Interviewer: This site on translation initiation factor SUI1 from Nitratifractor mixes leucines and prolines with charged lysines, arginines and glutamates. How does a nanobody cover the greasy parts while satisfying the polar ones? Both chains are numbered sequentially, with no antibody numbering scheme.

The target: MFEIGAKIDAGWSSDNKQKKKSKSSEDALPPEKHTLKIRLEKRRGKWVTLCSPFRLPREEKSRLLSSLKKELGCGGTFKEETLELQGKRSEELRQALKQRGFSKTN

The starting nanobody: QVQLVESGGGSAQPGGSLRLSCAVSGSLNSDNTMGWFRQAPGKQRELVARIFSLLGFENYADSVKGRFTISRDNGWNTVYLQSNSLKPEDSAVYYCNVYEILATPGSKDNYWGQGTQVTVSS

This is the structural model for those sequences.
Amino acid sequence: MFEIGAKIDAGWSSDNKQKKKSKSSEDALPPEKHTLKIRLEKRRGKWVTLCSPFRLPREEKSRLLSSLKKELGCGGTFKEETLELQGKRSEELRQALKQRGFSKTN
Amino acid sequence: QVQLVESGGGSAQPGGSLRLSCAVSGSLNSDNTMGWFRQAPGKQRELVARIFSLLGFENYADSVKGRFTISRDNGWNTVYLQSNSLKPEDSAVYYCNVYEILATPGSKDNYWGQGTQVTVSS
Repeated sequence: MFEIGAKIDAGWSSDNKQKKKSKSSEDALPPEKHTLKIRLEKRRGKWVTLCSPFRLPREEKSRLLSSLKKELGCGGTFKEETLELQGKRSEELRQALKQRGFSKTN
Repeated sequence: QVQLVESGGGSAQPGGSLRLSCAVSGSLNSDNTMGWFRQAPGKQRELVARIFSLLGFENYADSVKGRFTISRDNGWNTVYLQSNSLKPEDSAVYYCNVYEILATPGSKDNYWGQGTQVTVSS
């Protein structure tokens, strides 16, 4: 029997509430103003799809990441302004981003 | 099951205003777009304005920027298009649209209303 509540303890939620530095909205762009580059890397024999640079607040990056992972059925993370997804997913990602208003990709 | 019902169409004089409403019934996931498209006789359906629910951004066709405003009702699933400074070129059937980005594969993800006529006299 697993204890889900204890594992995801409120500590994660508290840390997620606000880091002091806040990648704030002053740097944010609307999706259509982004010019995104999608590329592939091979790491330890596995492909990773990368996309950058995103200019969005931390909260919006988190929501975007969550939705993309659900749609594409893969793992992923944001590292600063770069989205990283497991696998070779350039075309899938390009289309998913376009559907969300990110119309300028390579 | 998502259903869309438009209202608010009709006739206007050049420079006039109309407010279109779209009542959205049914359950929607959190990653969708809601908006308006229009189609004049003999032309392809074109985007007028839409709202992206996930990040809260809006898109407008260049032809309506500064004249039309899209909005949503708080607590209701209703989308509005405030159409100001109307021109004869705005005459068309206006369709409410909802697109569910996170719909289950194979399920219906794109919903259209029946259309409401907007006629701007010349």

Designer: Every structure and binding effect here is predicted by computer, not measured in a laboratory. Initially, the binder's CDR1 uses D31 to pair with target R100. In CDR2, F52, L54, L55 and F57 lie against the target's helices and loops, while CDR3 contributes Y99, I101 and L102.

Interviewer: What happens with T33S in CDR1, plus Y99L and L102K in CDR3?

Designer: The predicted effect is strongly negative. Binder T33 had no lasting contact, Y99 hydrogen-bonded to target Q99, and L102 rested on target S67, K70 and E71. The variant has no reliable placement, and the three mutations cannot be judged separately.

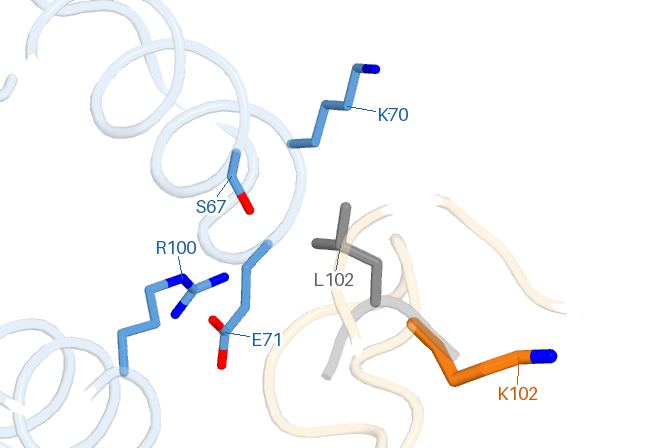
L102K overlaid on the earlier pose near target S67, K70, E71 and R100, with the old side chain gray, the new orange and the target blue. Dashes in these pictures mark polar contacts in a single prediction; some don't hold up in repeat predictions, and the text doesn't count them.

Interviewer: And F57Y and N59S in CDR2, with K108Q in CDR3?

Designer: The predicted effect is positive, making this the running best. Tyrosine keeps the ring against target P30 and P31 and adds packing and a hydrogen bond with target E60. Binder position 59 loses a faint touch on target E32, and 108 stays free. The pose shifts, bringing binder I101 against target Q99. A hydroxyl suits a neighboring carboxylate, but the gain belongs to the set.

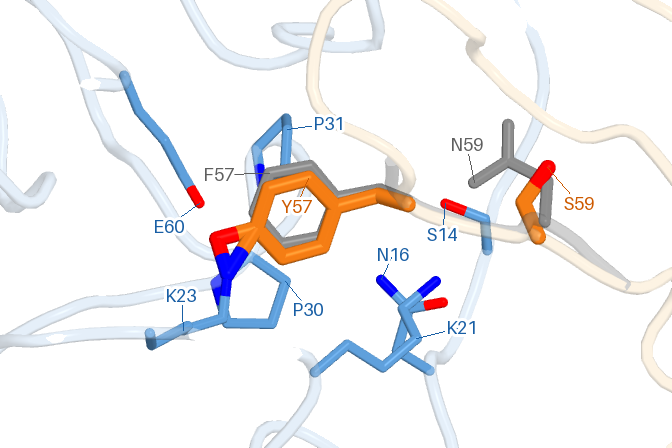
F57Y and N59S, with the old binder overlaid on the new pose, near target P30, P31 and E60.

Interviewer: What about A103P in CDR3?

Designer: Its predicted effect is negative. Neither residue holds the target, but the pose moves and binder L102 leaves target S67. Proline may constrain the loop awkwardly.

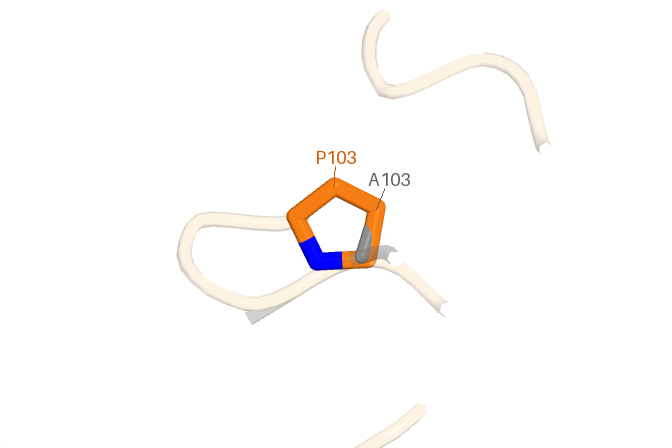
A103P, with the old binder overlaid on the new pose and no target residue close enough to draw.

Interviewer: Suppose A103P comes with T33I and S59N?

Designer: That has a large negative predicted effect. Binder T33 only grazed target Q99, and the other two made no stable contact, so lost contacts hardly explain why the variant finds no dependable pose.

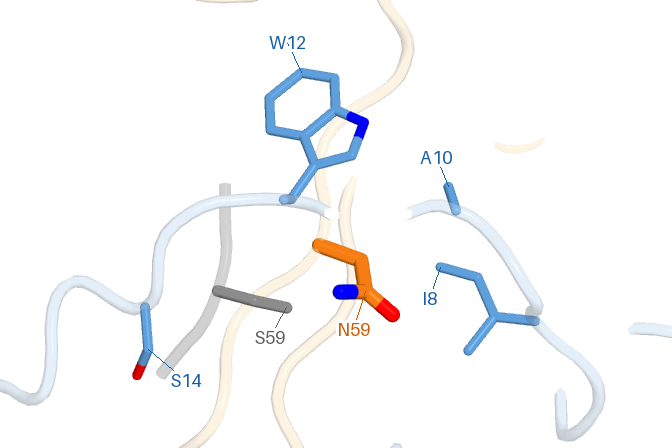
S59N near target I8, A10, W12 and S14.

Interviewer: How about N32F, E58T and S107G, one in each CDR?

Designer: Together their predicted effect is positive, and all three join the running best. None of these positions had a lasting contact, and now only binder T58 brushes target E32. The pose shifts. Removing a negative charge near that glutamate might help, but the contacts leave the gain unexplained.

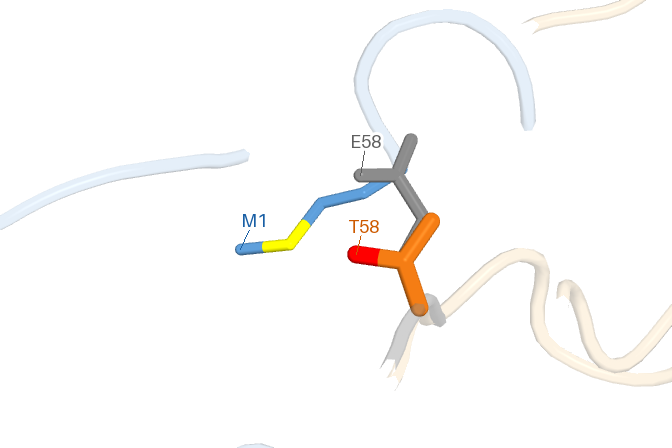
E58T, with the old binder overlaid on the new pose, near target M1.

Interviewer: What do F52L, G56R and I101Q do?

Designer: The predicted effect is sharply negative. Binder F52 lay on target R100 and G101, binder I101 on target Q99 and R100, and G56 was free. No convincing pose remains, possibly because both hydrophobic partners of R100 change at once.

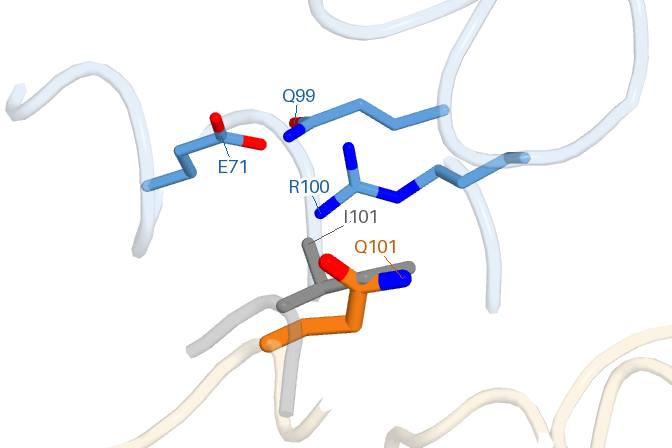
I101Q overlaid on the earlier pose near target E71, Q99 and R100.

Interviewer: And T33G, L55F and Y99V?

Designer: Here the predicted effect is heavily negative. Binder L55 fitted against target E60 and F102, while T33 grazed target Q99 and Y99 hydrogen-bonded to it. The variant cannot be placed reliably, and no single mutation can be blamed.

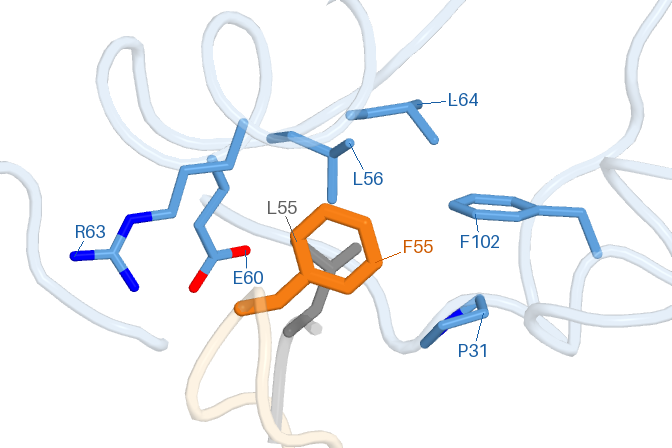
L55F near target E60, R63, L64 and F102.

Interviewer: What does L102G do alone?

Designer: It has a negative predicted effect. The binder's leucine rested on target K70 and E71, whereas glycine merely skims E71 and Q99. Those charged side chains have hydrocarbon stems, which leucine probably covers.

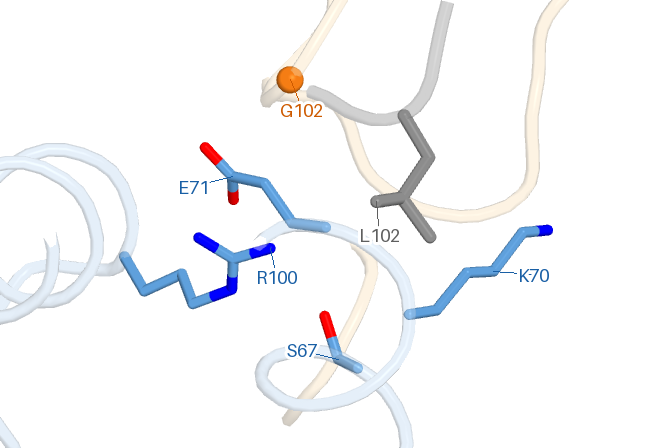
L102G near target S67, K70, E71 and R100.

Interviewer: How do T33I, Y57F and Q108E fare?

Designer: The predicted effect is negative by a wide margin, with no trustworthy pose. Binder position 57 gives up the hydroxyl that bonded to target E60, while T33 had only a glancing contact and Q108 none. The starting design bound in the model with phenylalanine there, so the hydroxyl is unlikely to be the whole explanation.

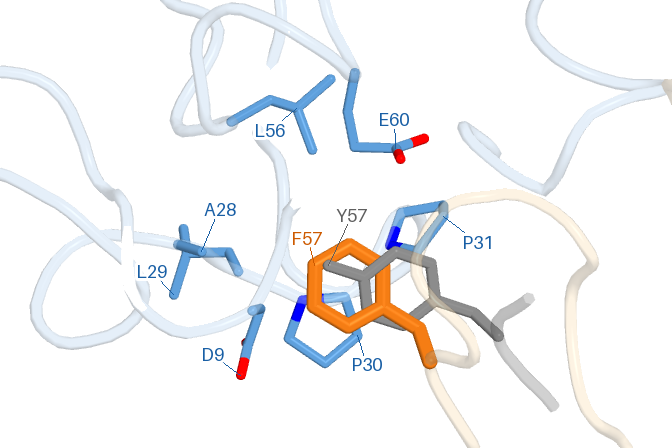
Y57F near target P30, P31, L56 and E60.

Interviewer: And L102K by itself?

Designer: A large negative effect is predicted. Lysine still lies on target E71 and hydrogen-bonds to the backbone of K70, but no longer packs against that residue. Elsewhere, binder D31 loses its salt bridge to target R100, and binder L55 leaves target F102. Adding a charge here appears to unsettle the wider interface.

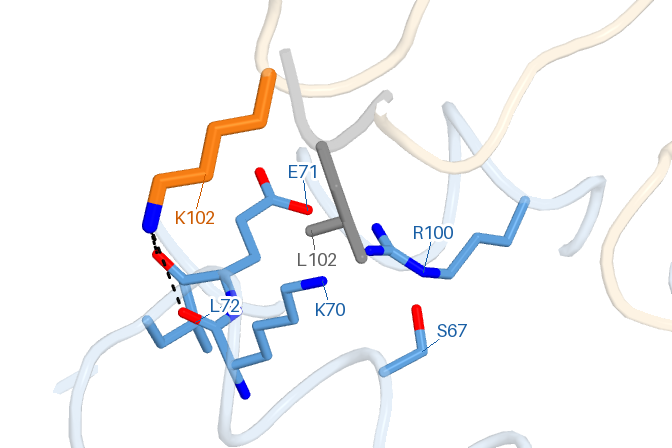
L102K near target S67, K70, E71, L72 and R100.

Interviewer: What about G56F in CDR2?

Designer: The predicted effect is strongly negative. Glycine made no stable contact and phenylalanine packs against target R63, so an added contact need not be an improvement.

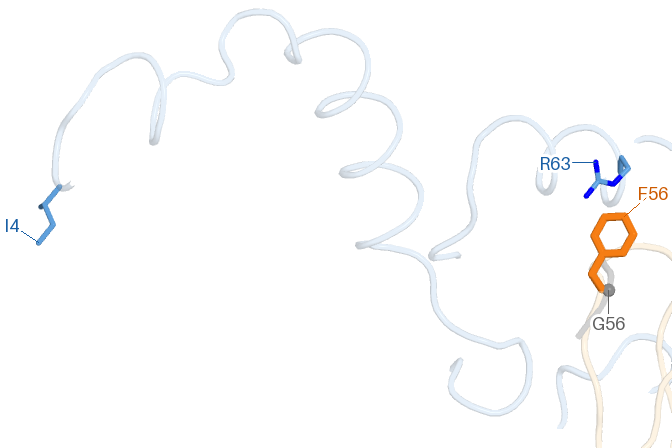
G56F near target I4 and R63.

Interviewer: And the smaller G56A?

Designer: Its predicted effect is also strongly negative, despite a new backbone hydrogen bond to target E60. Since even a methyl group is costly, I infer that this loop needs a backbone shape that glycine adopts most easily.

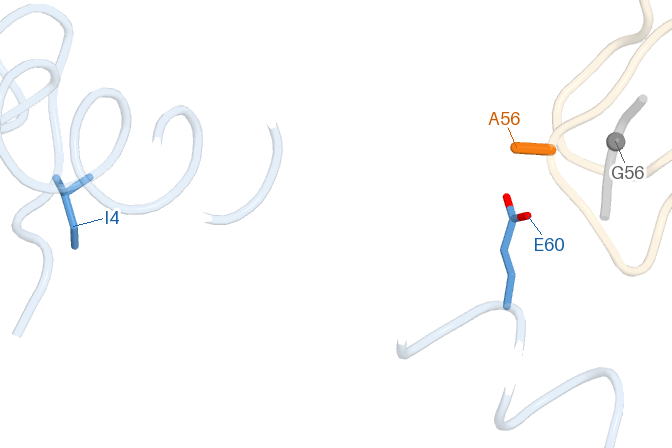
G56A near target I4 and E60.

Interviewer: What happens with F52L alone?

Designer: The predicted effect is severely negative. The binder's ring lay across target R100 and G101, and with leucine no credible pose emerges. A flat aromatic face probably suits arginine and exposed glycine backbone better than a branched chain does.

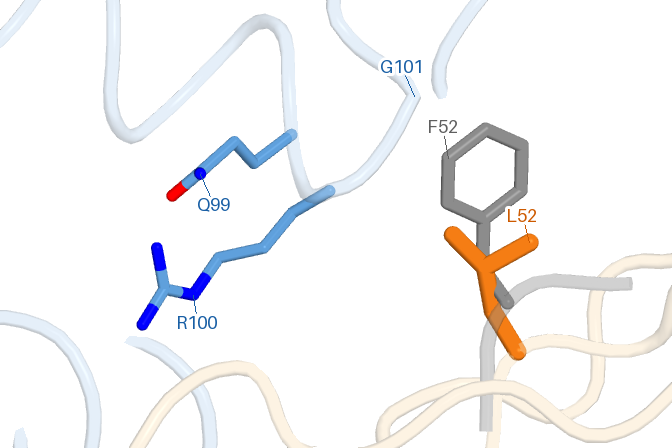
F52L near target Q99, R100 and G101.

Interviewer: And Y99V alone?

Designer: This gives a positive predicted effect and becomes the running best. Valine drops the hydrogen bond to target Q99 and makes no lasting contact, and binder L102 leaves target E71. However, binder L54 gains packing on target R100, and binder P105 on target L72 and E92. The smaller residue may let CDR3 settle differently. Its earlier failure alongside T33G and L55F therefore points toward those partners or the combination.

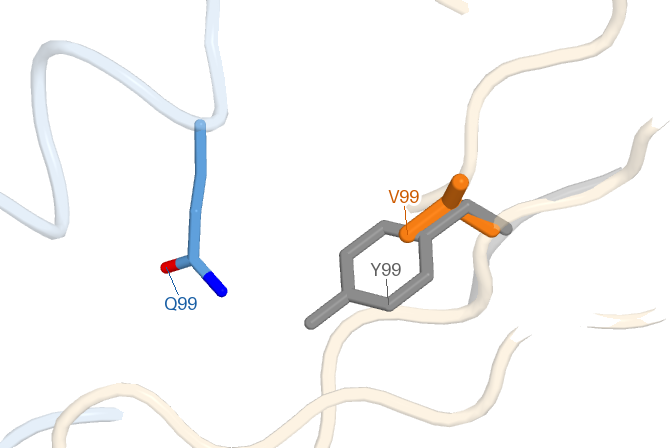
Y99V near target Q99.

Interviewer: What does I101E do in CDR3?

Designer: The effect is predicted to be very negative. The binder's isoleucine packed on target Q99 and R100, and glutamate leaves no reliable pose. Although its charge complements arginine, this spot seems to need nonpolar cover.

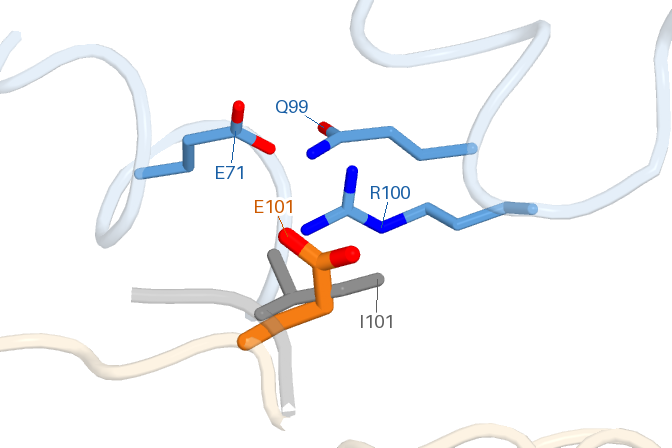
I101E overlaid on the earlier pose near target E71, Q99 and R100.

Interviewer: And L55N, P105R and G106A?

Designer: Their predicted effect is large and negative. Binder L55 packed on target E60 and F102, P105 on target L72 and E92, and G106 bonded through its backbone to target E71. The variant has no dependable pose. Two nonpolar contacts turn polar and a glycine loses flexibility, and any of these could matter.

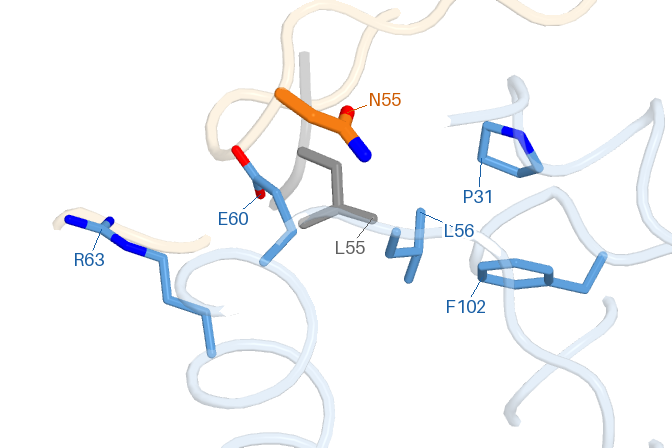
L55N near target P31, E60, R63 and F102.

Interviewer: Which design comes out best overall?

Designer: The one carrying N32F, F57Y, E58T, N59S, Y99V, S107G and K108Q. Its predicted effect relative to the start is strongly positive, and its interface is modelled with confidence.

Its sequence: QVQLVESGGGSAQPGGSLRLSCAVSGSLNSDFTMGWFRQAPGKQRELVARIFSLLGYTSYADSVKGRFTISRDNGWNTVYLQSNSLKPEDSAVYYCNVVEILATPGGQDNYWGQGTQVTVSS

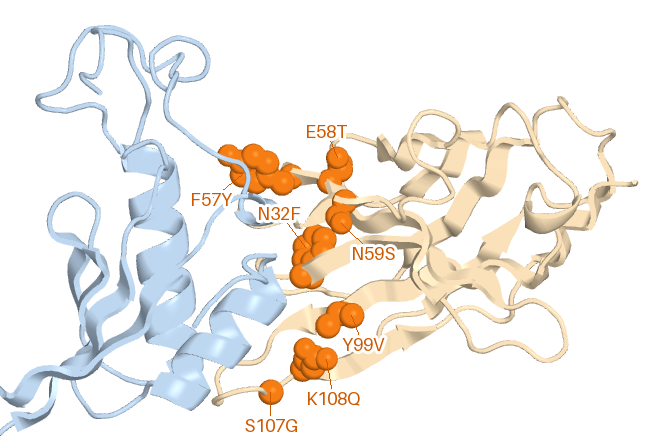
The final complex, with the target pale blue, the binder pale orange and side chains that differ from the start as orange spheres.

Interviewer: So what does this target want from a binder?

Designer: The predictions favor surrounding target R100 with an acidic binder D31, an aromatic F52 and the aliphatic L54 and I101. Binder L54 also covers target R63, L64 and S67, and L55 meets target E60 and F102. Binder Y57 offers a ring to target P30 and P31 and a hydroxyl to E60, though its benefit is never isolated.

In CDR3, they favor valine over tyrosine at 99, and leucine over glycine or lysine at 102, a comparison made before the valine arrives. Binder P105 rests on target L72 and E92, the backbones of binder T104 and G106 bond to target E71, and binder G107 and Q108 bond to target Q99.

They argue against replacing the binder's G56, trading its F52 ring for leucine, putting proline at 103, or placing a charge at 101 or 102, however inviting the nearby target charges look.